The target was a bacterial PilZ domain-containing protein.

Target sequence: MSERINVIFSSTNKNFLYNCEIPISMLPRIGERIRLSIPGHSDIRCYVEDMEWQYAELEKRIDISIVARIKMLQED

Starting antibody Fv, numbered sequentially along each chain: VH: EVQLQQSGPELVKPGASVKISCKASGYTFTDYSMNWVKQSPEKSLEWIGEMLPKINRATYNQNFKAKATLTVDQSSSTAYMQLKSLTSEDSAVYYCARLPIMIDGSSYYGMDVWGTGTTVTVSS VL: DIQMTQSPASLSASVGATVTITCRTSENIEKWLAWYQQRQGKSPQLLVYAADKLADGVPSRFSGSGSGTQYSLKINSLQSEDVARYYCQHYYDFPYTFGGGTQLEIK

This is the structural model for those sequences.
């Protein structure tokens, strides 16, 4: 089952926010590494520190908040 | 024109609370975090915390976690900071300042727009 | 917490001089550093971000440099309107911290 869910990435160590939809079957687990490949942007390497279900009554949807630690890449 | 208009000066007694507003205009409110900074009479600057308006999430400097509460009203593009249990050590100028939210692990700007400042004076 | 050591605490120089304010950090902050100018009675204004990039509208006589744990703000051709207090600040990790400030005066 690949129902998509709204996911909001934020960071414990950087002023970072990224909103996307991913299949619920592909949600990462705490401690897993993620590479975010966003068109037009450099890849972001991070790992998941926390996850939280968010039921947004006003928006009538379930969001997943992923709190990640961003590992900065060396500047090219 | 990008502006951060803060509420006016506050003169309060010890033990009281104040709520400072910071109304944003001229930009997309949710593209920036809102930061709060204390400037002491000795001119030192301390970061109090950061509000991410899009997800209503605050991150605090540990030194202010028991003192400050950050909130936001997206519909009015206004950020708020409540300071509680005021003492003379809380007398300062308080600024809001926006910071671009990064997407790719880099920031292209610092705190590029600062609010007008709110003077809080705690007197006996 | 990343500590920011800014020097000198005060600085006096003649119009036309070149001055340099330094900021040393307790950890590598990877150029996530800003410089602010605060004129008497005004809010701070961004001068430099990302260690070496000028904010919009800032005169080119201002420049930033540095990497790792050592950063500088340079003002060429000092002018009377540059009388202000200057701060460095990192935005690398929480909590963000500021240098102690440098008061610049014209002698």
């Amino acid at each position: 089952m690949s129902e998509r869910i709204n996911v909001i990435f934020s960071s414990t160590n950087k002023n970072f926010l990224y909103n996307c939809e991913i299949p619920i079957s592909m949600l990462p687990r705490i401690g897993e590494r993620i590479r975010l490949s966003i068109p037009g942007h450099s890849d972001i390497r991070c790992y998941v520190e926390d996850m939280e279900w968010q039921y947004a009554e006003l928006e009538k949807r379930i969001d997943i908040s992923i709190v990640a630690r961003i590992k900065m890449l060396q500047e090219d | 024109e990008v502006q951060l208009q803060q509420s006016g000066p506050e003169l309060v007694k010890p033990g009281a609370s104040v709520k400072i507003s910071c109304k944003a205009s001229g930009y997309t409110f949710t593209d920036y975090s809102m930061n709060w900074v204390k400037q002491s009479p000795e001119k030192s600057l301390e970061w109090i915390g950061e509000m991410l308006p899009k997800i209503n999430r605050a991150t605090y400097n540990q030194n202010f976690k028991a003192k400050a509460t950050l909130t936001v009203d997206q519909s009015s593009s206004t950020a708020y900071m409540q300071l509680k249990s005021l003492t003379s050590e809380d007398s300062a100028v308080y600024y809001c300042a926006r910071l671009p939210i990064m997407i790719d692990g880099s920031s292209y700007y610092g705190m590029d727009v600062w609010g007008t400042g709110t003077t809080v004076t705690v007197s006996s | 917490d990343i500590q920011m050591t800014q020097s000198p605490a005060s600085l006096s120089a003649s119009v036309g001089a070149t001055v340099t304010i330094t900021c040393r950090t307790s950890e590598n902050i990877e150029k996530w550093l800003a410089w602010y100018q605060q004129r008497q009675g005004k809010s701070p204004q961004l001068l430099v971000y990302a260690a070496d990039k000028l904010a919009d509208g800032v005169p080119s006589r201002f420049s930033g440099s540095g990497s790792g744990t050592q950063y500088s703000l340079k003002i060429n051709s000092l002018q009377s309107e540059d009388v202000a207090r200057y701060y460095c600040q990192h935005y690398y990790d929480f909590p963000y911290t500021f240098g102690g400030g440098t008061q610049l005066e014209i002698k």

All binding outcomes here were computed from predicted structures, and nothing was measured.

## Mutant 1

Binding after light-chain Asp93Glu and Phe94Ser was predicted to be about the same. These CDR-L3 edits lengthened an acidic side chain and traded an aromatic ring for a small hydroxyl group. Neither the mutant nor the starting design could be placed reliably on the target, so there were no contacts to compare. The starting design remained the running best.

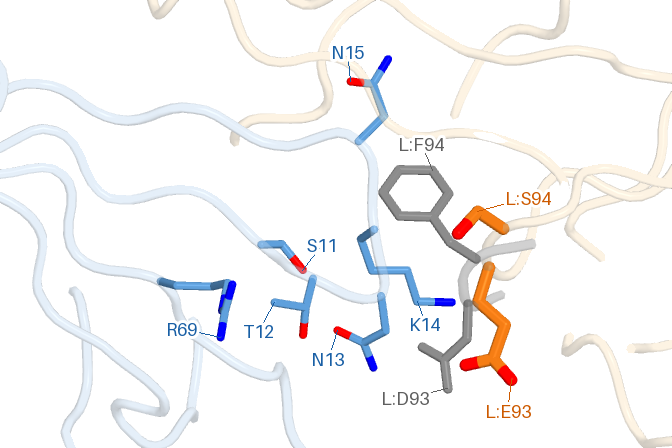
Light-chain Asp93Glu and Phe94Ser, with old side chains in gray, new ones in orange, and target Ser11 to Asn15 and Arg69 in blue. Each close-up shows one of several predicted models, with close polar atoms joined by dashes; the discussion ignores those that don't recur across predictions.

## Mutant 2

Engineered into the running best, heavy-chain Ile55Phe and Ser106Asn loosened predicted binding. They put an aromatic ring into CDR-H2 and an amide into CDR-H3. The binding mode remained uncertain, so contacts could not explain the decline, and both edits were dropped.

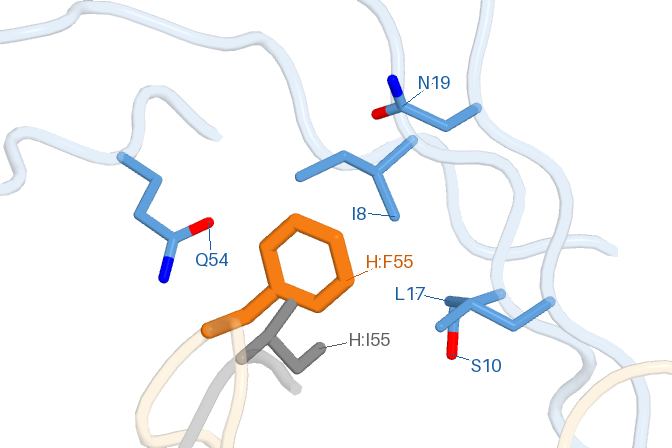
Heavy-chain Ile55Phe with target Ile8, Ser10, Leu17, Asn19 and Gln54.

## Mutant 3

Under heavy-chain Ser106Glu and light-chain Tyr96Asp, the computed affinity hardly moved. Adding a negative charge to both CDR-H3 and CDR-L3 still left the antibody without a dependable position on the target. Neither edit was kept.

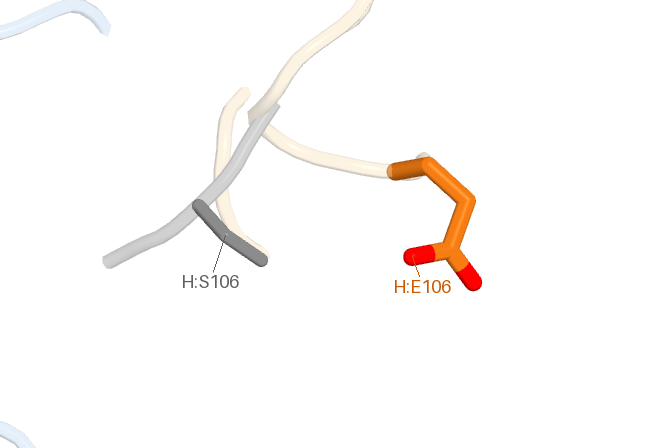
Heavy-chain Ser106Glu, with the old binder laid onto the new pose and no target residue near enough to draw.

## Mutant 4

Binding after heavy-chain Ile55Asn and Thr59Asn was predicted to be stronger, and a well-defined complex appeared for the first time. In CDR-H2, the new Asn55 lay against target Ile8, hydrogen-bonded to target Ser10 and Ser65, and made a backbone hydrogen bond to target Gln54. Heavy-chain Asn59 bonded to the backbone of target Ser11 and rested on target Thr12.

An amide can both donate and accept hydrogen bonds, which probably suited these polar strand residues. The edits came together, so neither could take the credit alone. Both were carried forward in the new running best.

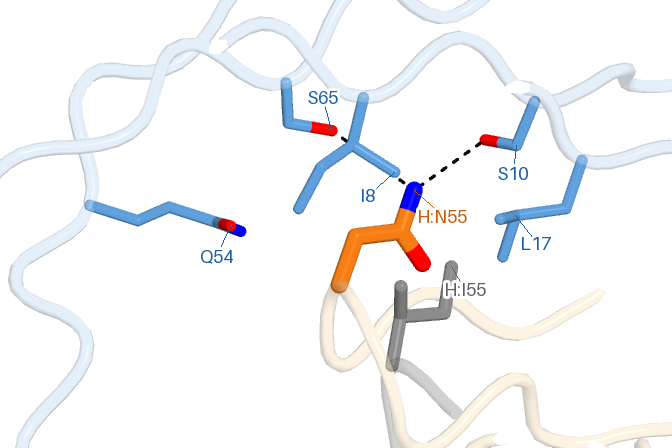
Heavy-chain Ile55Asn with target Ile8, Ser10, Leu17, Gln54 and Ser65.

## Mutant 5

Introduced into the running best, heavy-chain Arg57Lys and Ile101Met greatly loosened modelled binding. Arg57 in CDR-H2 had formed salt bridges with target Asp50 and Glu52 and leaned on target Val67. Ile101 in CDR-H3 had sat against target Phe16 and Leu17.

The mutant had no reliable placement and was discarded. Lysine kept the charge, and methionine stayed hydrophobic but was longer and more flexible. A poorer fit at heavy-chain position 101 was one possible cause, though the two effects were not separated.

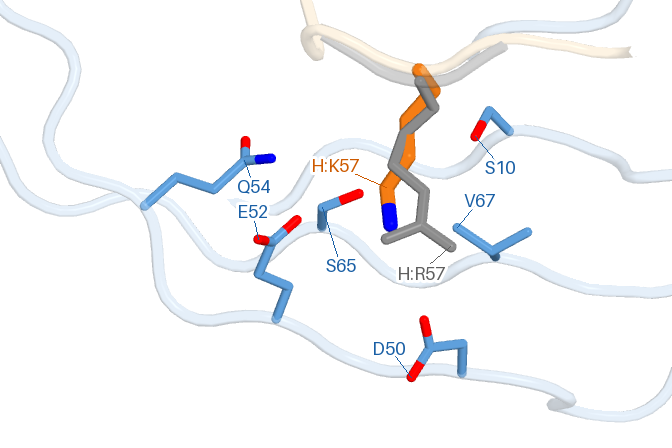
Heavy-chain Arg57Lys, with the mutant laid onto the earlier design's pose, beside target Asp50, Glu52 and Val67.

## Mutant 6

Under heavy-chain Arg57Thr and Pro100Leu, predicted affinity fell sharply. Threonine, short and neutral, could not reproduce the arginine's salt bridges to target Asp50 and Glu52. Heavy-chain Pro100 had made a backbone hydrogen bond to target Asn15, and leucine may have relaxed the CDR-H3 shape that presented it. Either loss could have left the complex as poorly defined as it was, and the running best stood.

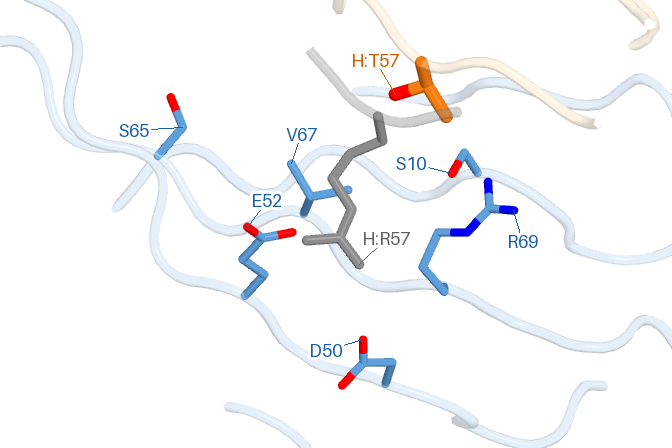
Heavy-chain Arg57Thr with target Asp50, Glu52, Val67 and Arg69.

## Mutant 7

Binding after heavy-chain Ser33Ala and Leu52Ile was computed to be much weaker. Ser33 in CDR-H1 had only grazed target Asn15, and Leu52 in CDR-H2 had brushed target Ser10, Asn15 and Phe16. Even so, removing a hydroxyl and moving a side-chain branch left no trustworthy binding mode. Such faint contacts did not explain so large a loss. Both edits were dropped.

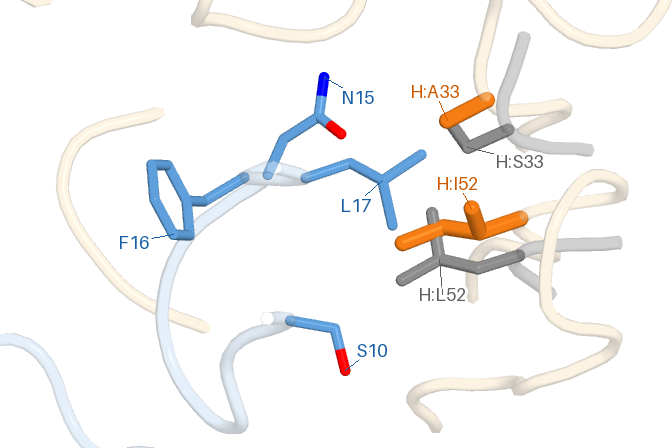
Heavy-chain Leu52Ile and Ser33Ala with target Ser10, Asn15, Phe16 and Leu17.

## Mutant 8

Built into the running best, light-chain Phe94Tyr and Tyr96Asn severely loosened predicted binding. In CDR-L3, Phe94 had lain along the target loop from Thr12 to Asn15, while Tyr96 had just reached target Asn15.

The mutant no longer settled convincingly on the target and was set aside. The added hydroxyl at light-chain position 94 may have fitted badly against the loop, or losing the ring at 96 may have removed support for CDR-L3.

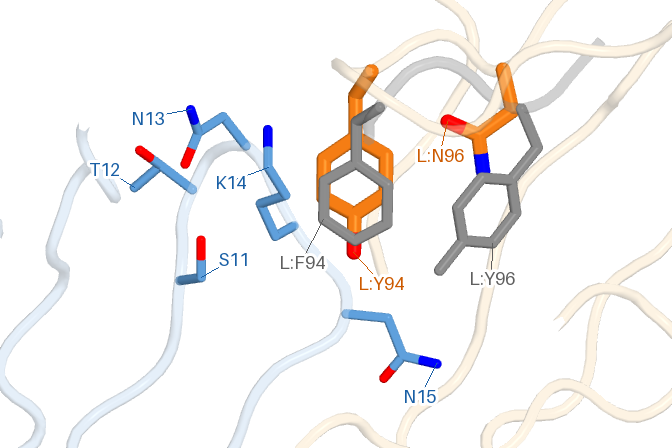
Light-chain Phe94Tyr and Tyr96Asn with target Ser11 to Asn15.

## Mutant 9

Under heavy-chain Lys54Val and Asn59Gln, modelled affinity dropped steeply. Lys54 in CDR-H2 had stretched across target Ile8, Leu17 and Asn19, a span that valine was probably too short to cover. Glutamine kept the amide at heavy-chain position 59, but its extra methylene may have spoiled the hydrogen bond to the backbone of target Ser11. No new contacts could be assigned with confidence, and neither edit was retained.

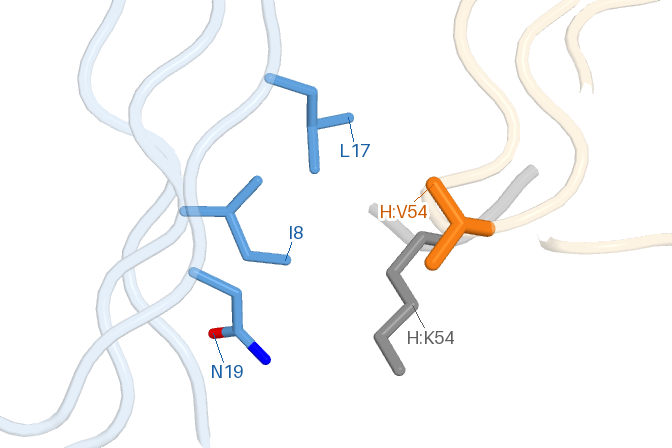
Heavy-chain Lys54Val with target Ile8, Leu17 and Asn19.

## Mutant 10

Binding after heavy-chain Lys54Glu and Met102His was predicted to be far weaker. Glutamate put a shorter, negatively charged side chain where lysine had covered target Ile8 and Leu17, plausibly a poor match for those hydrophobic residues. In CDR-H3, histidine replaced a flexible methionine that had skimmed target Asn15, Phe16 and Leu17. The placement became uncertain, neither edit could be singled out, and both were discarded.

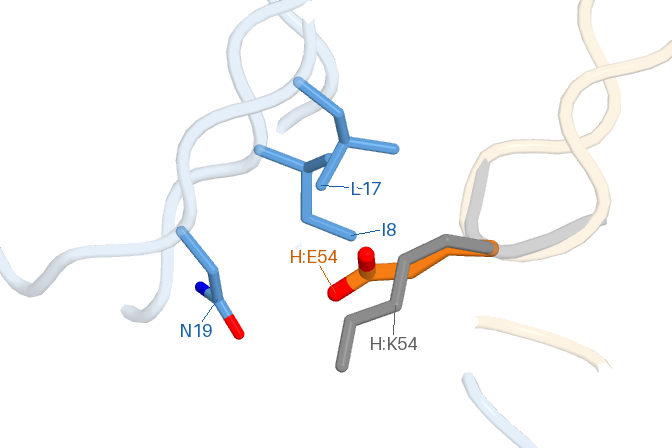
Heavy-chain Lys54Glu, with the mutant laid onto the earlier design's pose, beside target Ile8, Leu17 and Asn19.

## Mutant 11

Engineered into the running best, heavy-chain Leu52Tyr and Arg57Pro loosened computed binding. Proline removed the charge that had paired with target Asp50 and Glu52, and it may also have distorted CDR-H2. Tyrosine added bulk where leucine had lightly met target Ser10, Asn15 and Phe16. The mutant lacked a clear binding mode, and the running best was unchanged.

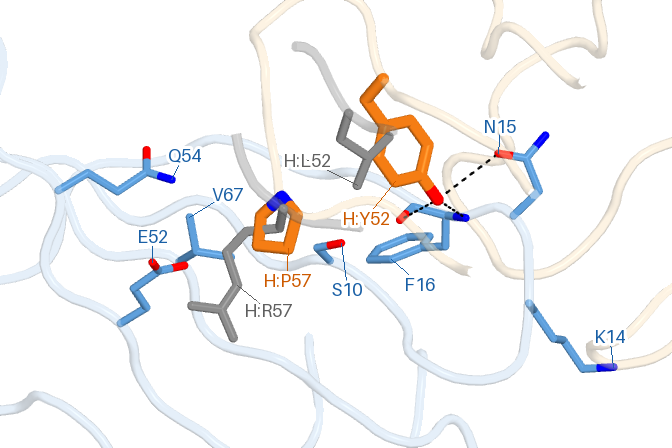
Heavy-chain Arg57Pro and Leu52Tyr with target Ser10, Asn15, Phe16, Glu52 and Val67.

## Mutant 12

Under heavy-chain Leu99Met and Met102Gln, predicted affinity moved upward. In CDR-H3, Leu99 had pressed against target Asn15, whereas Met99 only grazed it. Heavy-chain Gln102 made the same faint contact with target Asn15, Phe16 and Leu17 as the methionine before it. The contacts therefore did not account for the gain. Both edits joined the running best.

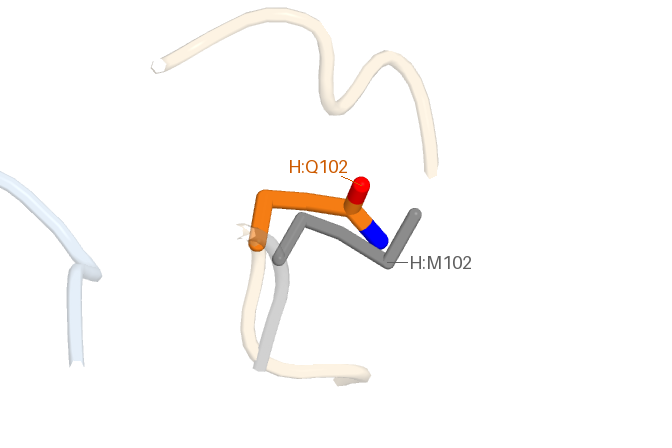
Heavy-chain Met102Gln, with no target residue near enough to draw.

## Mutant 13

Binding after heavy-chain Ile101Pro and light-chain Trp32Glu was modelled as stronger. The proline kept isoleucine's contacts with target Phe16 and Leu17 and added target Asn15. In CDR-L1, the tryptophan had made no consistent contact, but glutamate formed a salt bridge with target Lys14.

Elsewhere, heavy-chain Gln102 gained a backbone-to-backbone hydrogen bond with target Asn15, and light-chain Asn28 gained a backbone hydrogen bond to target Gln74. A stiffer CDR-H3, the new charge pair, or both could have been responsible. This mutant became the running best.

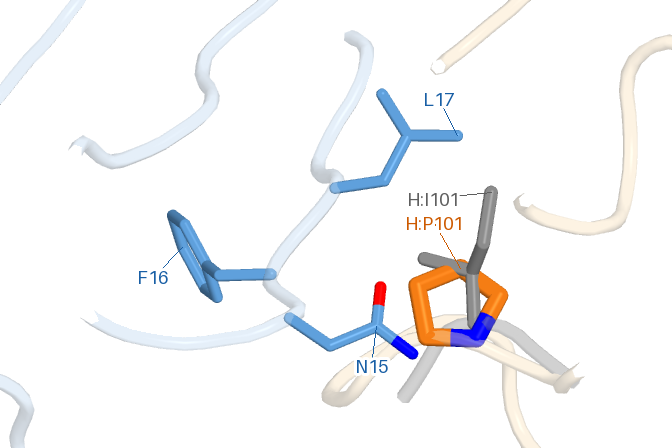
Heavy-chain Ile101Pro with target Asn15, Phe16 and Leu17.

## Mutant 14

Added to the running best, heavy-chain Arg57Lys and light-chain Tyr96Phe tightened predicted binding. The lysine kept the salt bridge to target Glu52 and the contact with target Val67, but lost the bridge to target Asp50. The phenylalanine only brushed target Asn15, as tyrosine had. Although these contacts did not explain the improvement, both edits were carried forward.

Heavy-chain Arg57Lys had also been part of the large loss in mutant 5. That suggested the earlier result owed something to the accompanying Ile101Met edit or to the different background.

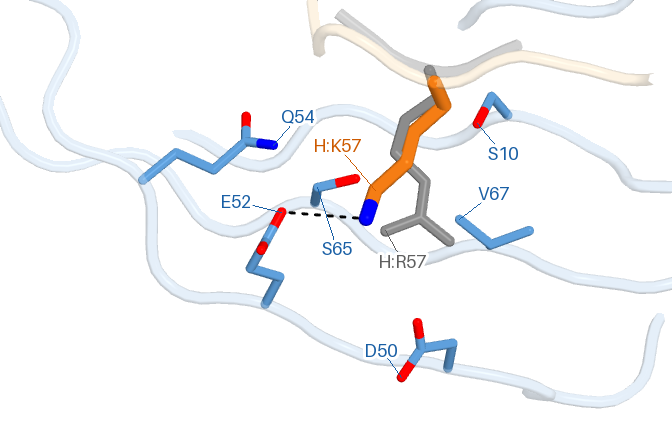
Heavy-chain Arg57Lys with target Asp50, Glu52, Gln54 and Val67.

## Mutant 15

Under heavy-chain Ser33Lys and light-chain Tyr92Ile, computed affinity fell a long way. By this stage heavy-chain Ser33 was hydrogen-bonded to target Asn15, and a long, charged lysine may have crowded that spot. Light-chain Tyr92 had made a backbone hydrogen bond to target Lys14, which a branched isoleucine could have disturbed by reshaping CDR-L3. The complex lost its clear arrangement, and both edits were rejected.

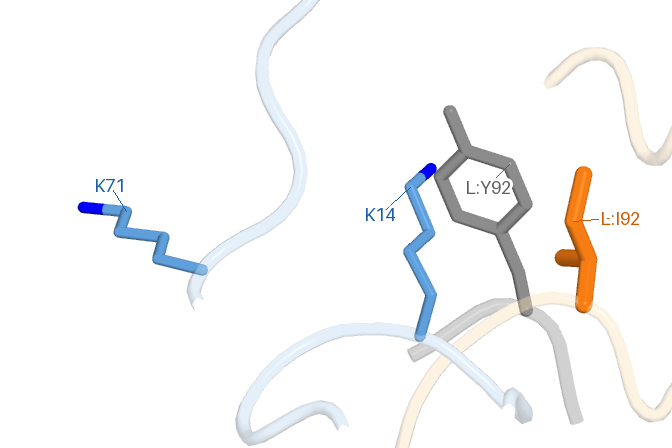
Light-chain Tyr92Ile with target Lys14 and Lys71.

## The final design

Mutant 14 was the overall best, with a confidently modelled interface and far stronger predicted binding than the start. It carried heavy-chain Ile55Asn, Arg57Lys, Thr59Asn, Leu99Met, Ile101Pro and Met102Gln, plus light-chain Trp32Glu and Tyr96Phe.

Final sequence: VH: EVQLQQSGPELVKPGASVKISCKASGYTFTDYSMNWVKQSPEKSLEWIGEMLPKNNKANYNQNFKAKATLTVDQSSSTAYMQLKSLTSEDSAVYYCARMPPQIDGSSYYGMDVWGTGTTVTVSS VL: DIQMTQSPASLSASVGATVTITCRTSENIEKELAWYQQRQGKSPQLLVYAADKLADGVPSRFSGSGSGTQYSLKINSLQSEDVARYYCQHYYDFPFTFGGGTQLEIK

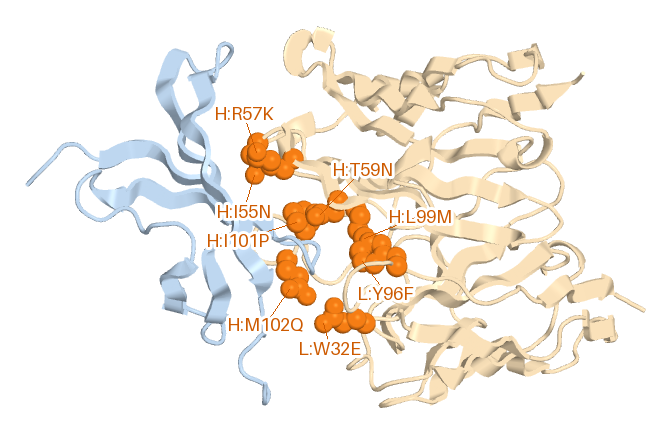
The whole final complex, with the target in pale blue, the binder in pale orange and side chains that differ from the start as orange spheres.

## What the predictions favored

Against the target's strands, the predictions favored a polar CDR-H2. Heavy-chain Asn55 and Asn59 supplied hydrogen bonds around target Ser10, Ser11 and Ser65. A positive side chain at heavy-chain 57 paired with target Glu52, and the long heavy-chain Lys54 covered target Ile8 and Leu17 while bonding to target Asn19.

Along the target loop from Thr12 to Leu17, they favored close packing and backbone hydrogen bonds. Heavy-chain Pro100, Pro101 and Gln102 followed target Asn15 to Leu17, and the small heavy-chain Ser33 bonded to target Asn15. Heavy-chain Ile103, never edited, gave hydrophobic contact with target Phe16, Tyr18, Ile38, His41 and Ile44. Light-chain Phe94 laid its ring along the loop, while the acidic light-chain Glu32 and the backbone of light-chain Tyr92 held target Lys14.

The predictions disfavored mutants that removed the positive side chain at heavy-chain 54 or 57, or replaced heavy-chain Ser33, Leu52 or Pro100. Once the interface had formed, they also disfavored light-chain Phe94Tyr combined with loss of the ring at light-chain 96. Every mutant carried two edits, so each single-position preference remained an inference.